Fitting a minibinder to a YkgJ family cysteine cluster protein

How does a small helical protein grip a surface built largely from loops, where backbone groups, charges and oily side chains lie close together? Polar groups need new partners when they lose their water, while nonpolar ones need a snug cover. That is the problem at this site on a YkgJ family cysteine cluster protein from unclassified Candidatus Omnitrophota.

The target sequence, possibly one domain of the protein: MFADLPQLVPQKICLSCQGCGRFKDARSVWRPKVAPGELEDNEHKNDLTWALGADGYLKTIKVQDQNRCAFLNLETNKCGVYSGRPLECRLYPFLLTRSPSEKNGRVTVSVHLSCLYVQQSRYSAEFEKYTDALKAYLSGEERARFLRNNPVLAGDYSEYRDEIEELFTLEPA

The starting binder, 67 residues long: MTKEELLEMATEVERLLAEGRIEEGRVLFEKLQAAGLEFLSHMNHEERHPFRELMRRMREILKFLSQ

In silico complex, binder last:
């Protein structure tokens, strides 16, 4: 459903960046949230549900003082299940949030301000063009229905306003 | 560049701005921003917050002074 979404951030930048997939603790709010069925790899028929925590987040592995995504390959800095990534990982540096003004309402698309690409390029023409395309992409009937059926994917980050910036709100299908 | 060196550079930007030397402060801020991104690239996202907040505040000050 989301396999054709192009990545905004050039892979070169992500491969040299130690930001993503690493968390201060095992219950970090920044761990990816996963909708039912997203961890199935139909091409390889693998069952990756062992990596899903009871709270609906991906499990982490503790390495010294940090927790990391179970699928992060520290040698290559790549996701070991890249073709089967859940939507939240495919959207990075964007994330789905609940609108602060609409308690039970629409999905808002926000951006992670800690992403190095975002810090450099937030107001670039490239970023704005991609954001417009993303809004149209997520507003497609099938994708909008998926988001509506999986409200867990839109997190409440009201206590983390300085970590994200709200970009646009998706209209109900 | 070390955390201490980045903080010293940030202090110098603030001093330049306080003295009314806005363009000198802007130039040094751009250097700080570039060096800061390299420093941040070695940190996870949660560890980046203090420096990001410092950079955000300085950017807002520079925007205000440029109006």

All structures and outcomes here are a model's predictions, plausible but not checked by experiment. Each mutant carries replacements in the binder and is compared with the working design, the best so far, from which it is made.

The first mutant is M43F/E46Y. M43, in a loop, grazes target Q18 and G19. E46, in helix 3, lies against target K24 and W30 and hydrogen-bonds to S28 and the K24 backbone. Predicted binding is reduced. The model cannot place the mutant reliably, so the contacts do not show which ring is responsible.

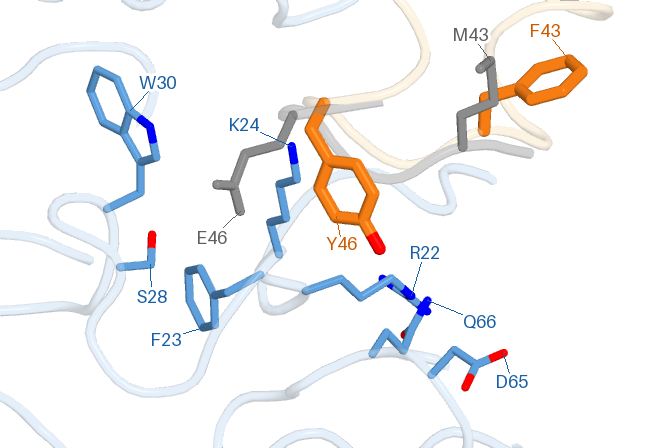
M43F/E46Y near target K24, S28 and W30, with old side chains gray, new ones orange and target residues blue. Here and below, any dashes link polar atoms that lie close in one sampled model; a bond that most other predictions lack is treated as absent in the text.

H42Y/H45T changes two histidines. H42 in helix 2 brushes target Q18, while H45 in helix 3 nestles against target G19, C20 and S114, hydrogen-bonding to Y92, S114 and the C20 backbone. The modelled interaction gets much weaker, with no dependable arrangement. Threonine may be too small for the space, though H42Y could contribute.

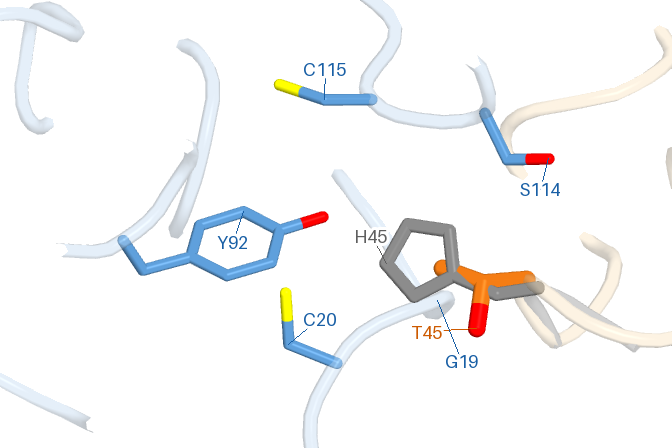
H45T beside target G19, C20, Y92 and S114.

In helix 3, E47L/R48Y replaces a glutamate that hydrogen-bonds to target Q66 and an arginine that bonds to the target's S114 backbone and rests on L116. This mutant scores far below the working design, and its placement is uncertain. Losing either polar contact could matter.

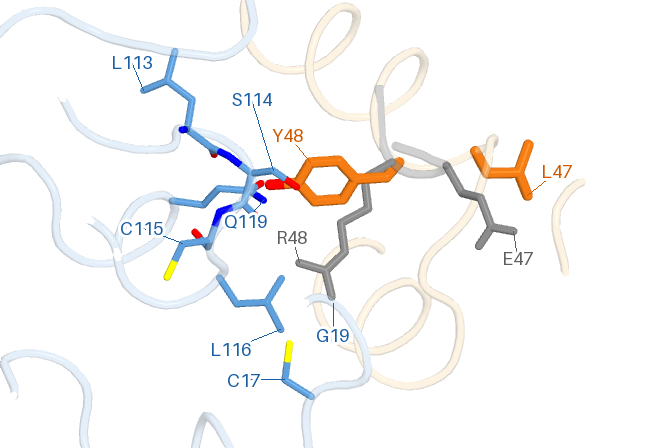
E47L/R48Y overlaid on the earlier pose, near target S114, C115 and L116.

E46G removes the side chain that reaches target K24, S28 and W30. It is predicted to weaken binding, and no clear pose emerges. Glycine offers nothing in place of those contacts and may also loosen the helix.

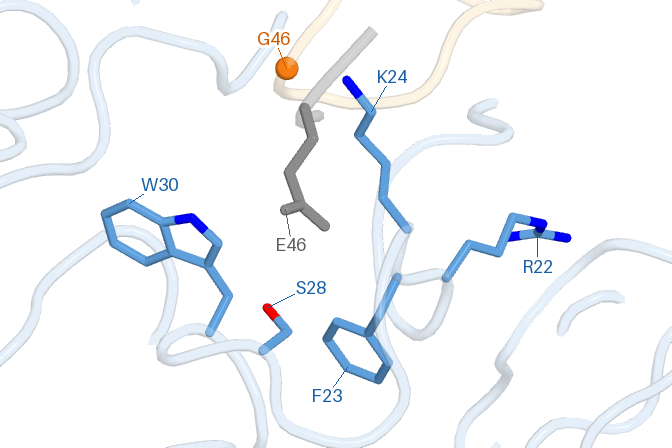
E46G beside target K24, S28 and W30.

H45F/R52I changes the histidine bonded to target C20, Y92 and S114, along with an arginine in helix 4. R52 forms a salt bridge with target E163 and bonds to the L113 and D162 backbones. Predicted binding is improved, and this becomes the working design. F45 keeps the histidine's packing partners and adds target W30, Y92 and H112, while I52 lies against target L113, S114, Q119 and E163. Broader packing, including among aromatic rings, probably outweighs the lost polar bonds, but neither replacement can be credited alone.

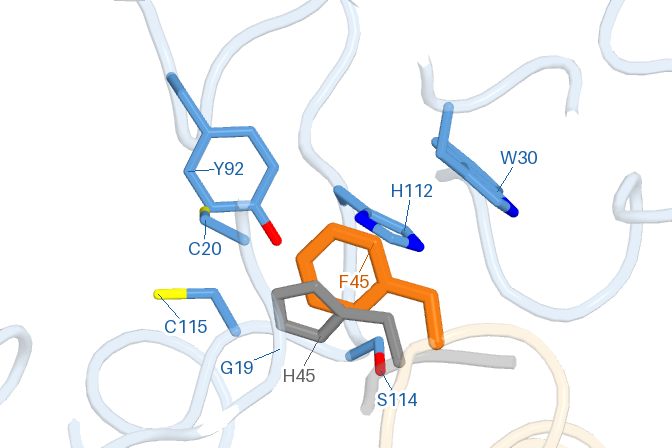
H45F among target W30, Y92, H112 and S114.

E46D/I52R shortens the glutamate bonded to target S28 and reverts the isoleucine beside target L113 and E163. The modelled interaction gets weaker. D46 bonds to target W30 instead of S28, and R52 regains its old bonds, but neighbouring binder residues lose packing on target L113, Y160 and D162. A restored salt bridge is apparently not enough.

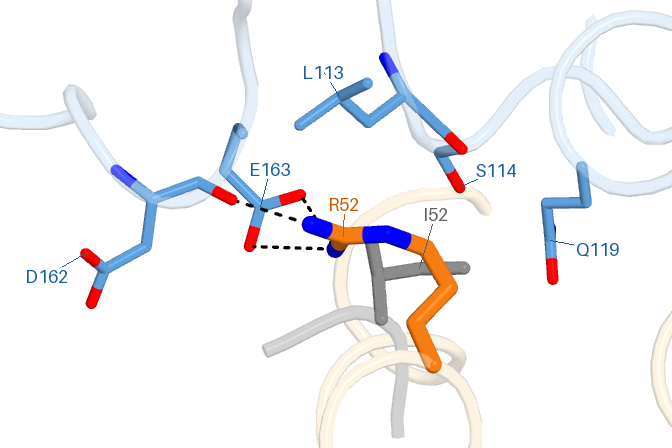
I52R near target L113, D162 and E163.

N44R/E46S alters a loop asparagine resting on target R22 and the glutamate by target K24, S28 and W30. The result is expected to be a weaker binder. R44 turns to target Q66, S46 hardly reaches K24, and binder F45 loses target W30 and H112. The residues flanking the ring may help seat it.

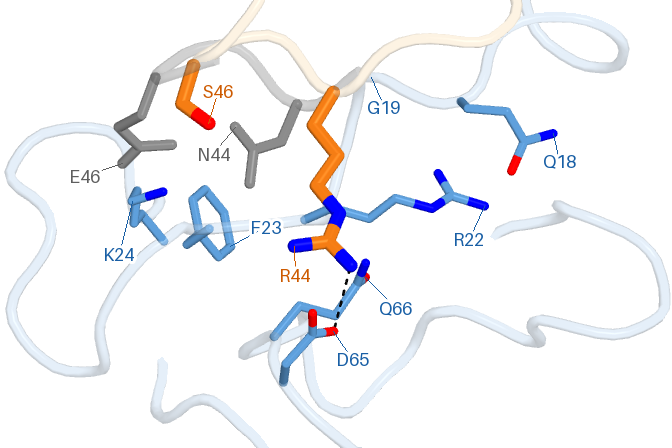
N44R/E46S near target R22, K24 and Q66.

L37G/E53F replaces a helix 2 leucine touching target Q119 and Q120, and a helix 4 glutamate next to the similarly charged target D162. It scores below the working design. F53 still touches D162, while G37 only skims target L116. Lost packing or a looser helix probably costs more than any relief from repulsion.

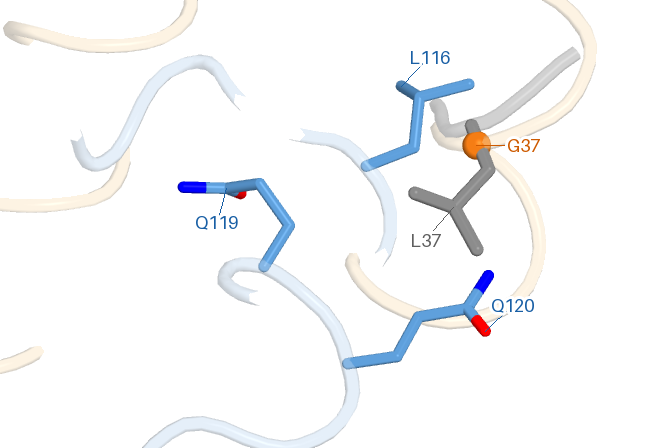
L37G beside target L116, Q119 and Q120.

F45L/R48Y changes the ring lodged by target W30 and Y92 and the arginine bonded to the target's S114 backbone. Predicted binding is greatly reduced. No trustworthy pose remains, perhaps because neighbouring anchors are disturbed together.

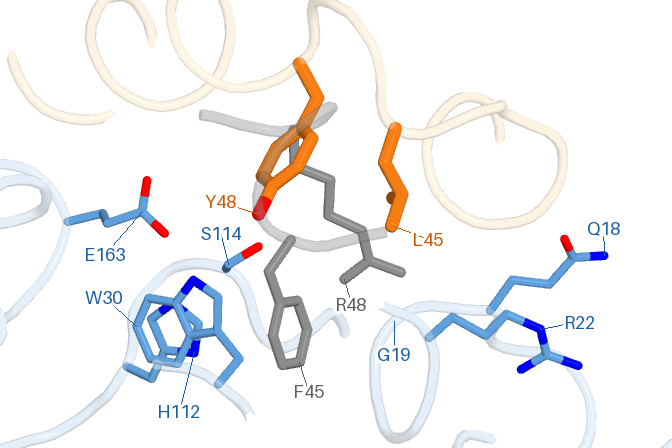
F45L/R48Y overlaid on the earlier pose, near target W30, H112 and S114.

In Q33K/E53D, the old helix 2 glutamine bonds to the target's Q119 backbone, and the glutamate sits by target D162. The pair is predicted to weaken binding. K33 bonds to the target's Q120 backbone, and D53 still faces a like charge. Binder R59 gains bonds to target Q119, but packing on target W30, Y160 and E163 thins elsewhere, which may explain the loss.

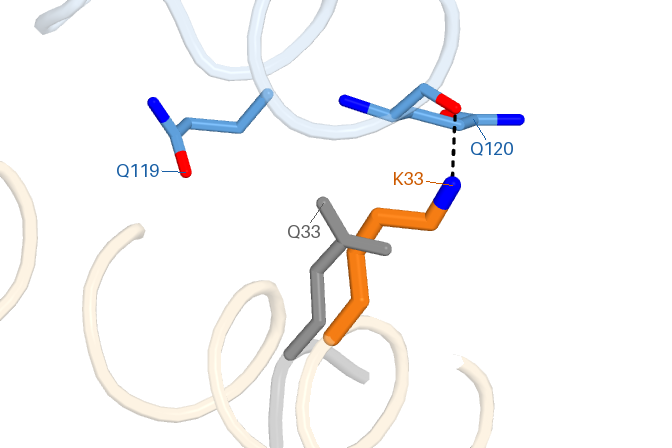
Q33K beside target Q119 and Q120.

E46Q/I52D neutralizes the glutamate by target K24 and puts an acid where isoleucine touches target L113 and E163. The modelled interaction gets far weaker. The geometry is unresolved, but repulsion between D52 and the target's D162 and E163 is plausible, as is a cost from losing charge near K24.

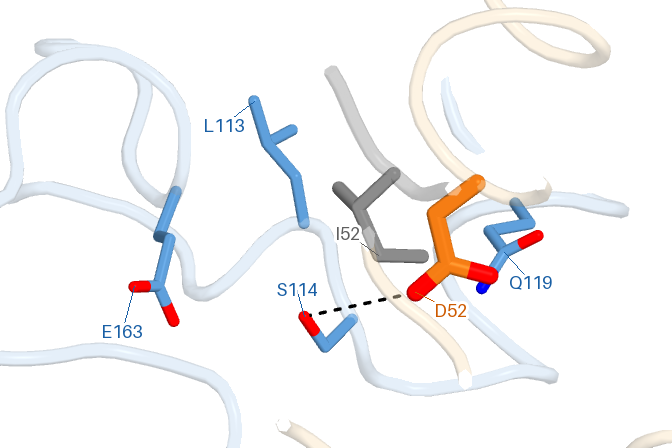
I52D near target L113, Q119 and E163.

L37M/E46L exchanges the leucine on target Q119 and Q120 and the glutamate bonded to target S28. This is expected to be a much weaker binder, and the model finds no convincing fit. A leucine side chain cannot make the S28 bond, although L37M may share the blame.

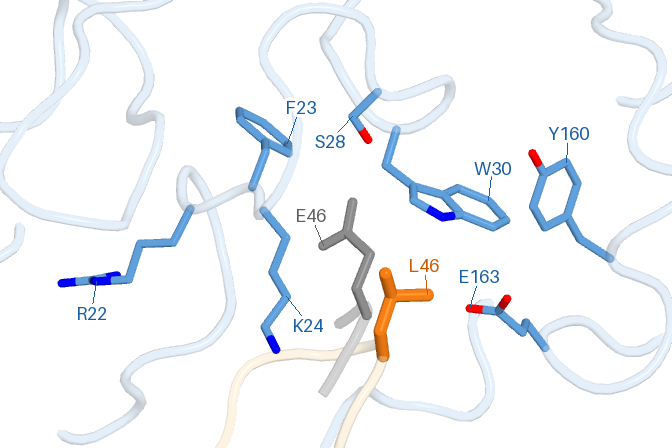
E46L near target K24, S28 and W30.

L62I rearranges a helix 4 side chain that has no consistent contact with the target. It scores above the working design and takes its place. I62 makes no lasting contact here either, but distant binder E46 recovers its bond to the target's K24 backbone. The effect may be indirect, since local contacts do not explain it.

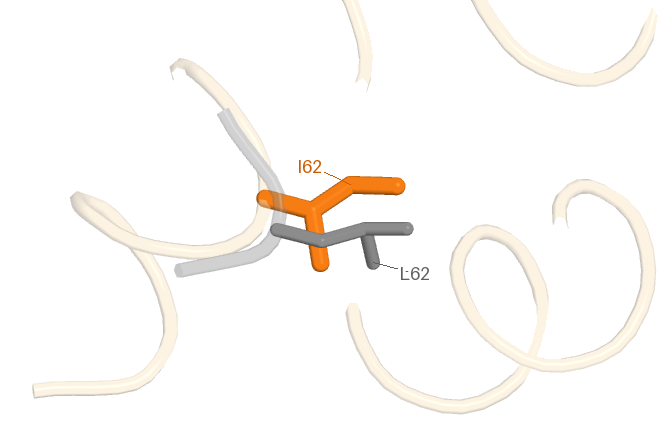
L62I, with no target residue close enough to draw.

I52Q/E53H changes the isoleucine against target L113, S114, Q119 and E163 and the glutamate by target D162. Predicted binding is sharply reduced. Q52 hydrogen-bonds to target S114 and Q119, and H53 touches D162, but contacts with target K24, Y160 and R161 are lost elsewhere. The new bonds seem to come at the expense of the wider fit.

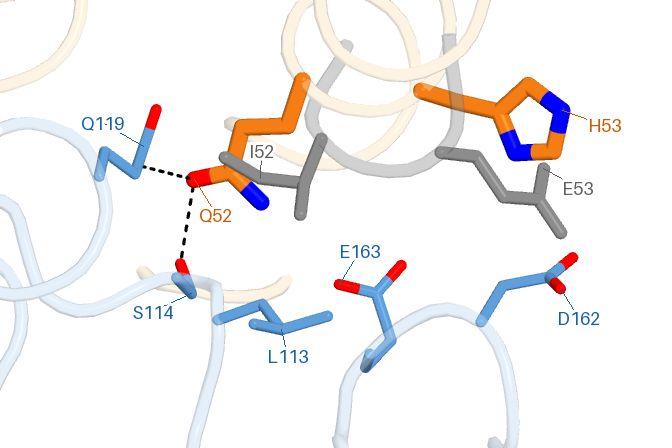
I52Q/E53H near target S114, Q119 and D162.

R48I alone replaces the arginine that meets target L116 and the S114 backbone. It is predicted to weaken binding greatly, leaving the pose in doubt. Isoleucine has neither the reach nor the hydrogen-bond donors of arginine. Both mutants containing R48Y also fare badly, suggesting a specific need for arginine.

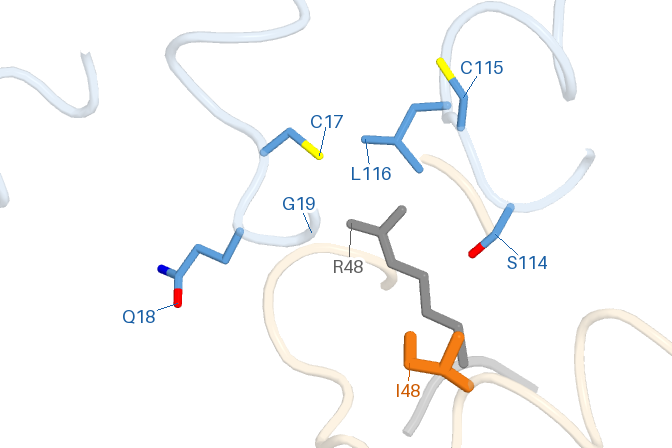
R48I overlaid on the earlier pose, near target S114, C115 and L116.

L40F/F45M changes a helix 2 leucine on target L116 and the ring among target W30, Y92 and H112. The modelled interaction gets weaker. M45 keeps most of the ring's neighbours, while F40 scarcely meets L116, and other contacts shift both ways. Flexible methionine may fill the space less well, or F40 may fit poorly.

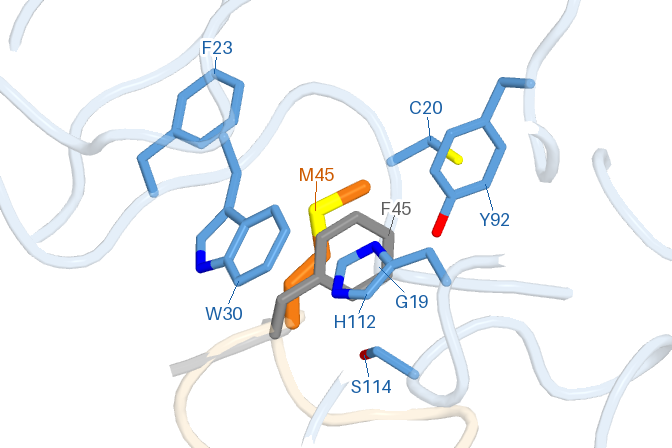
F45M among target W30, Y92 and H112.

H49N/R59K replaces a helix 3 histidine that touches target Y160 and bonds to E163, plus a helix 4 arginine on target Y123. The mutant scores far below the working design. N49 keeps E163 and K59 keeps Y123, but the Y160 contact goes, as do contacts elsewhere with target R22, K24 and Q119. The histidine ring may help orient the binder, though its role is not isolated.

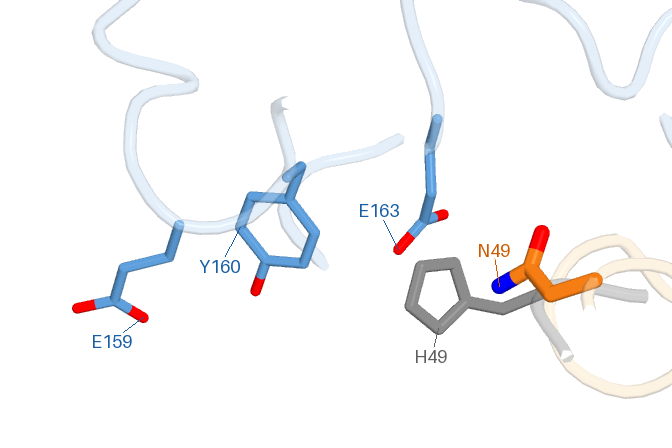
H49N beside target E159, Y160 and E163.

K3E/M55R reverses a charge in helix 1, which makes no regular target contact at that position, and replaces a helix 4 methionine that just brushes target Q119. Predicted binding is greatly improved, and both replacements are carried forward. R55 forms a salt bridge with target E163, bonds to the L113 backbone and Q119, and lies along S114. Binder I52 shifts from target L113 and S114 toward D162. E3 stays out of contact, so R55 is the likelier cause, although the two are not separated.

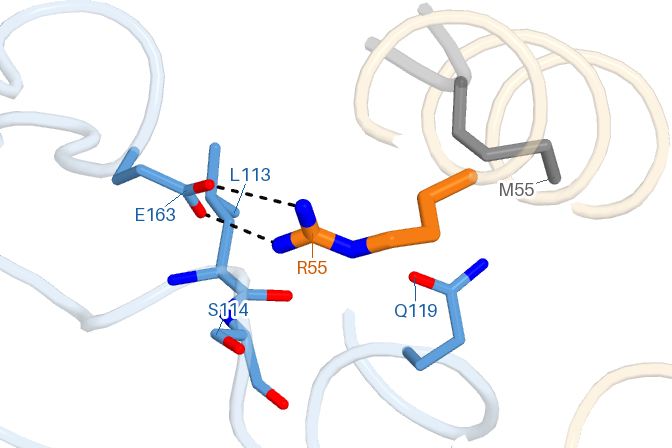
M55R among target L113, S114, Q119 and E163.

R55K/M58V swaps that arginine, bonded to target L113 and E163, for lysine, and shortens a helix 4 methionine grazing target Q119. The modelled interaction gets much weaker. K55 only bonds to Q119, and V58 has no stable partner on the target. Positive charge alone seems insufficient: arginine's broad tip can engage a backbone and an acid together. M58V may also contribute.

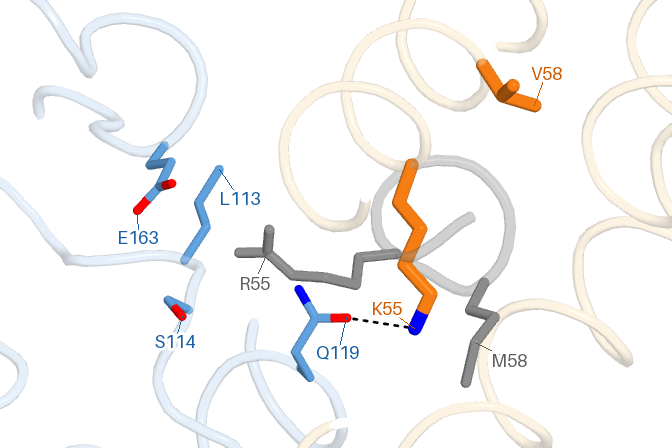
R55K/M58V near target L113, Q119 and E163.

The best design overall carries K3E/H45F/R52I/M55R/L62I and is expected to be a far stronger binder than the start. Its interface is modelled with confidence, and in this complex I62 does touch target Q120.

Its sequence: MTEEELLEMATEVERLLAEGRIEEGRVLFEKLQAAGLEFLSHMNFEERHPFIELRRRMREIIKFLSQ

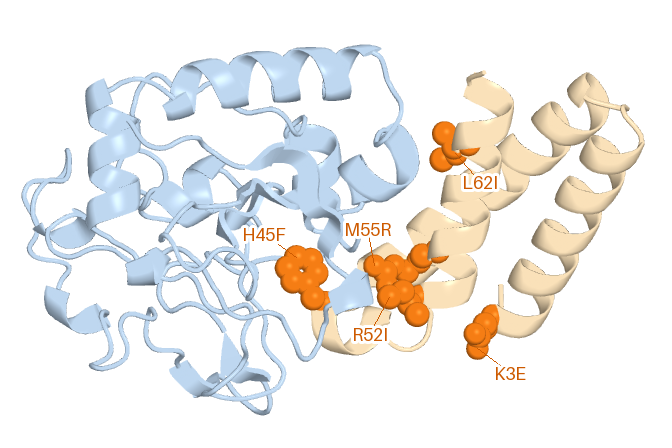
The final complex, with the target pale blue, the binder pale orange and changed side chains as orange spheres.

The predictions favor an interface carried by binder helices 3 and 4. Position 45 suits phenylalanine, set among target W30, Y92 and H112. Position 46 suits glutamate, with the length and charge to meet target K24 and S28, and every mutant that changes it scores lower. Arginines at 48 and 55 bond to the target's backbone at S114 and L113, with R55 also pairing with E163. Histidine at 49, isoleucine at 52 and leucines at 37 and 40 supply the surrounding packing, though the evidence for these, as for 45 and 55, comes from paired replacements.

The same predictions argue against shrinking these anchors, putting an acid at 52 beside target D162 and E163, or assuming that lysine can stand in for arginine. On this surface, a new hydrogen bond appears most useful when the packing around it survives.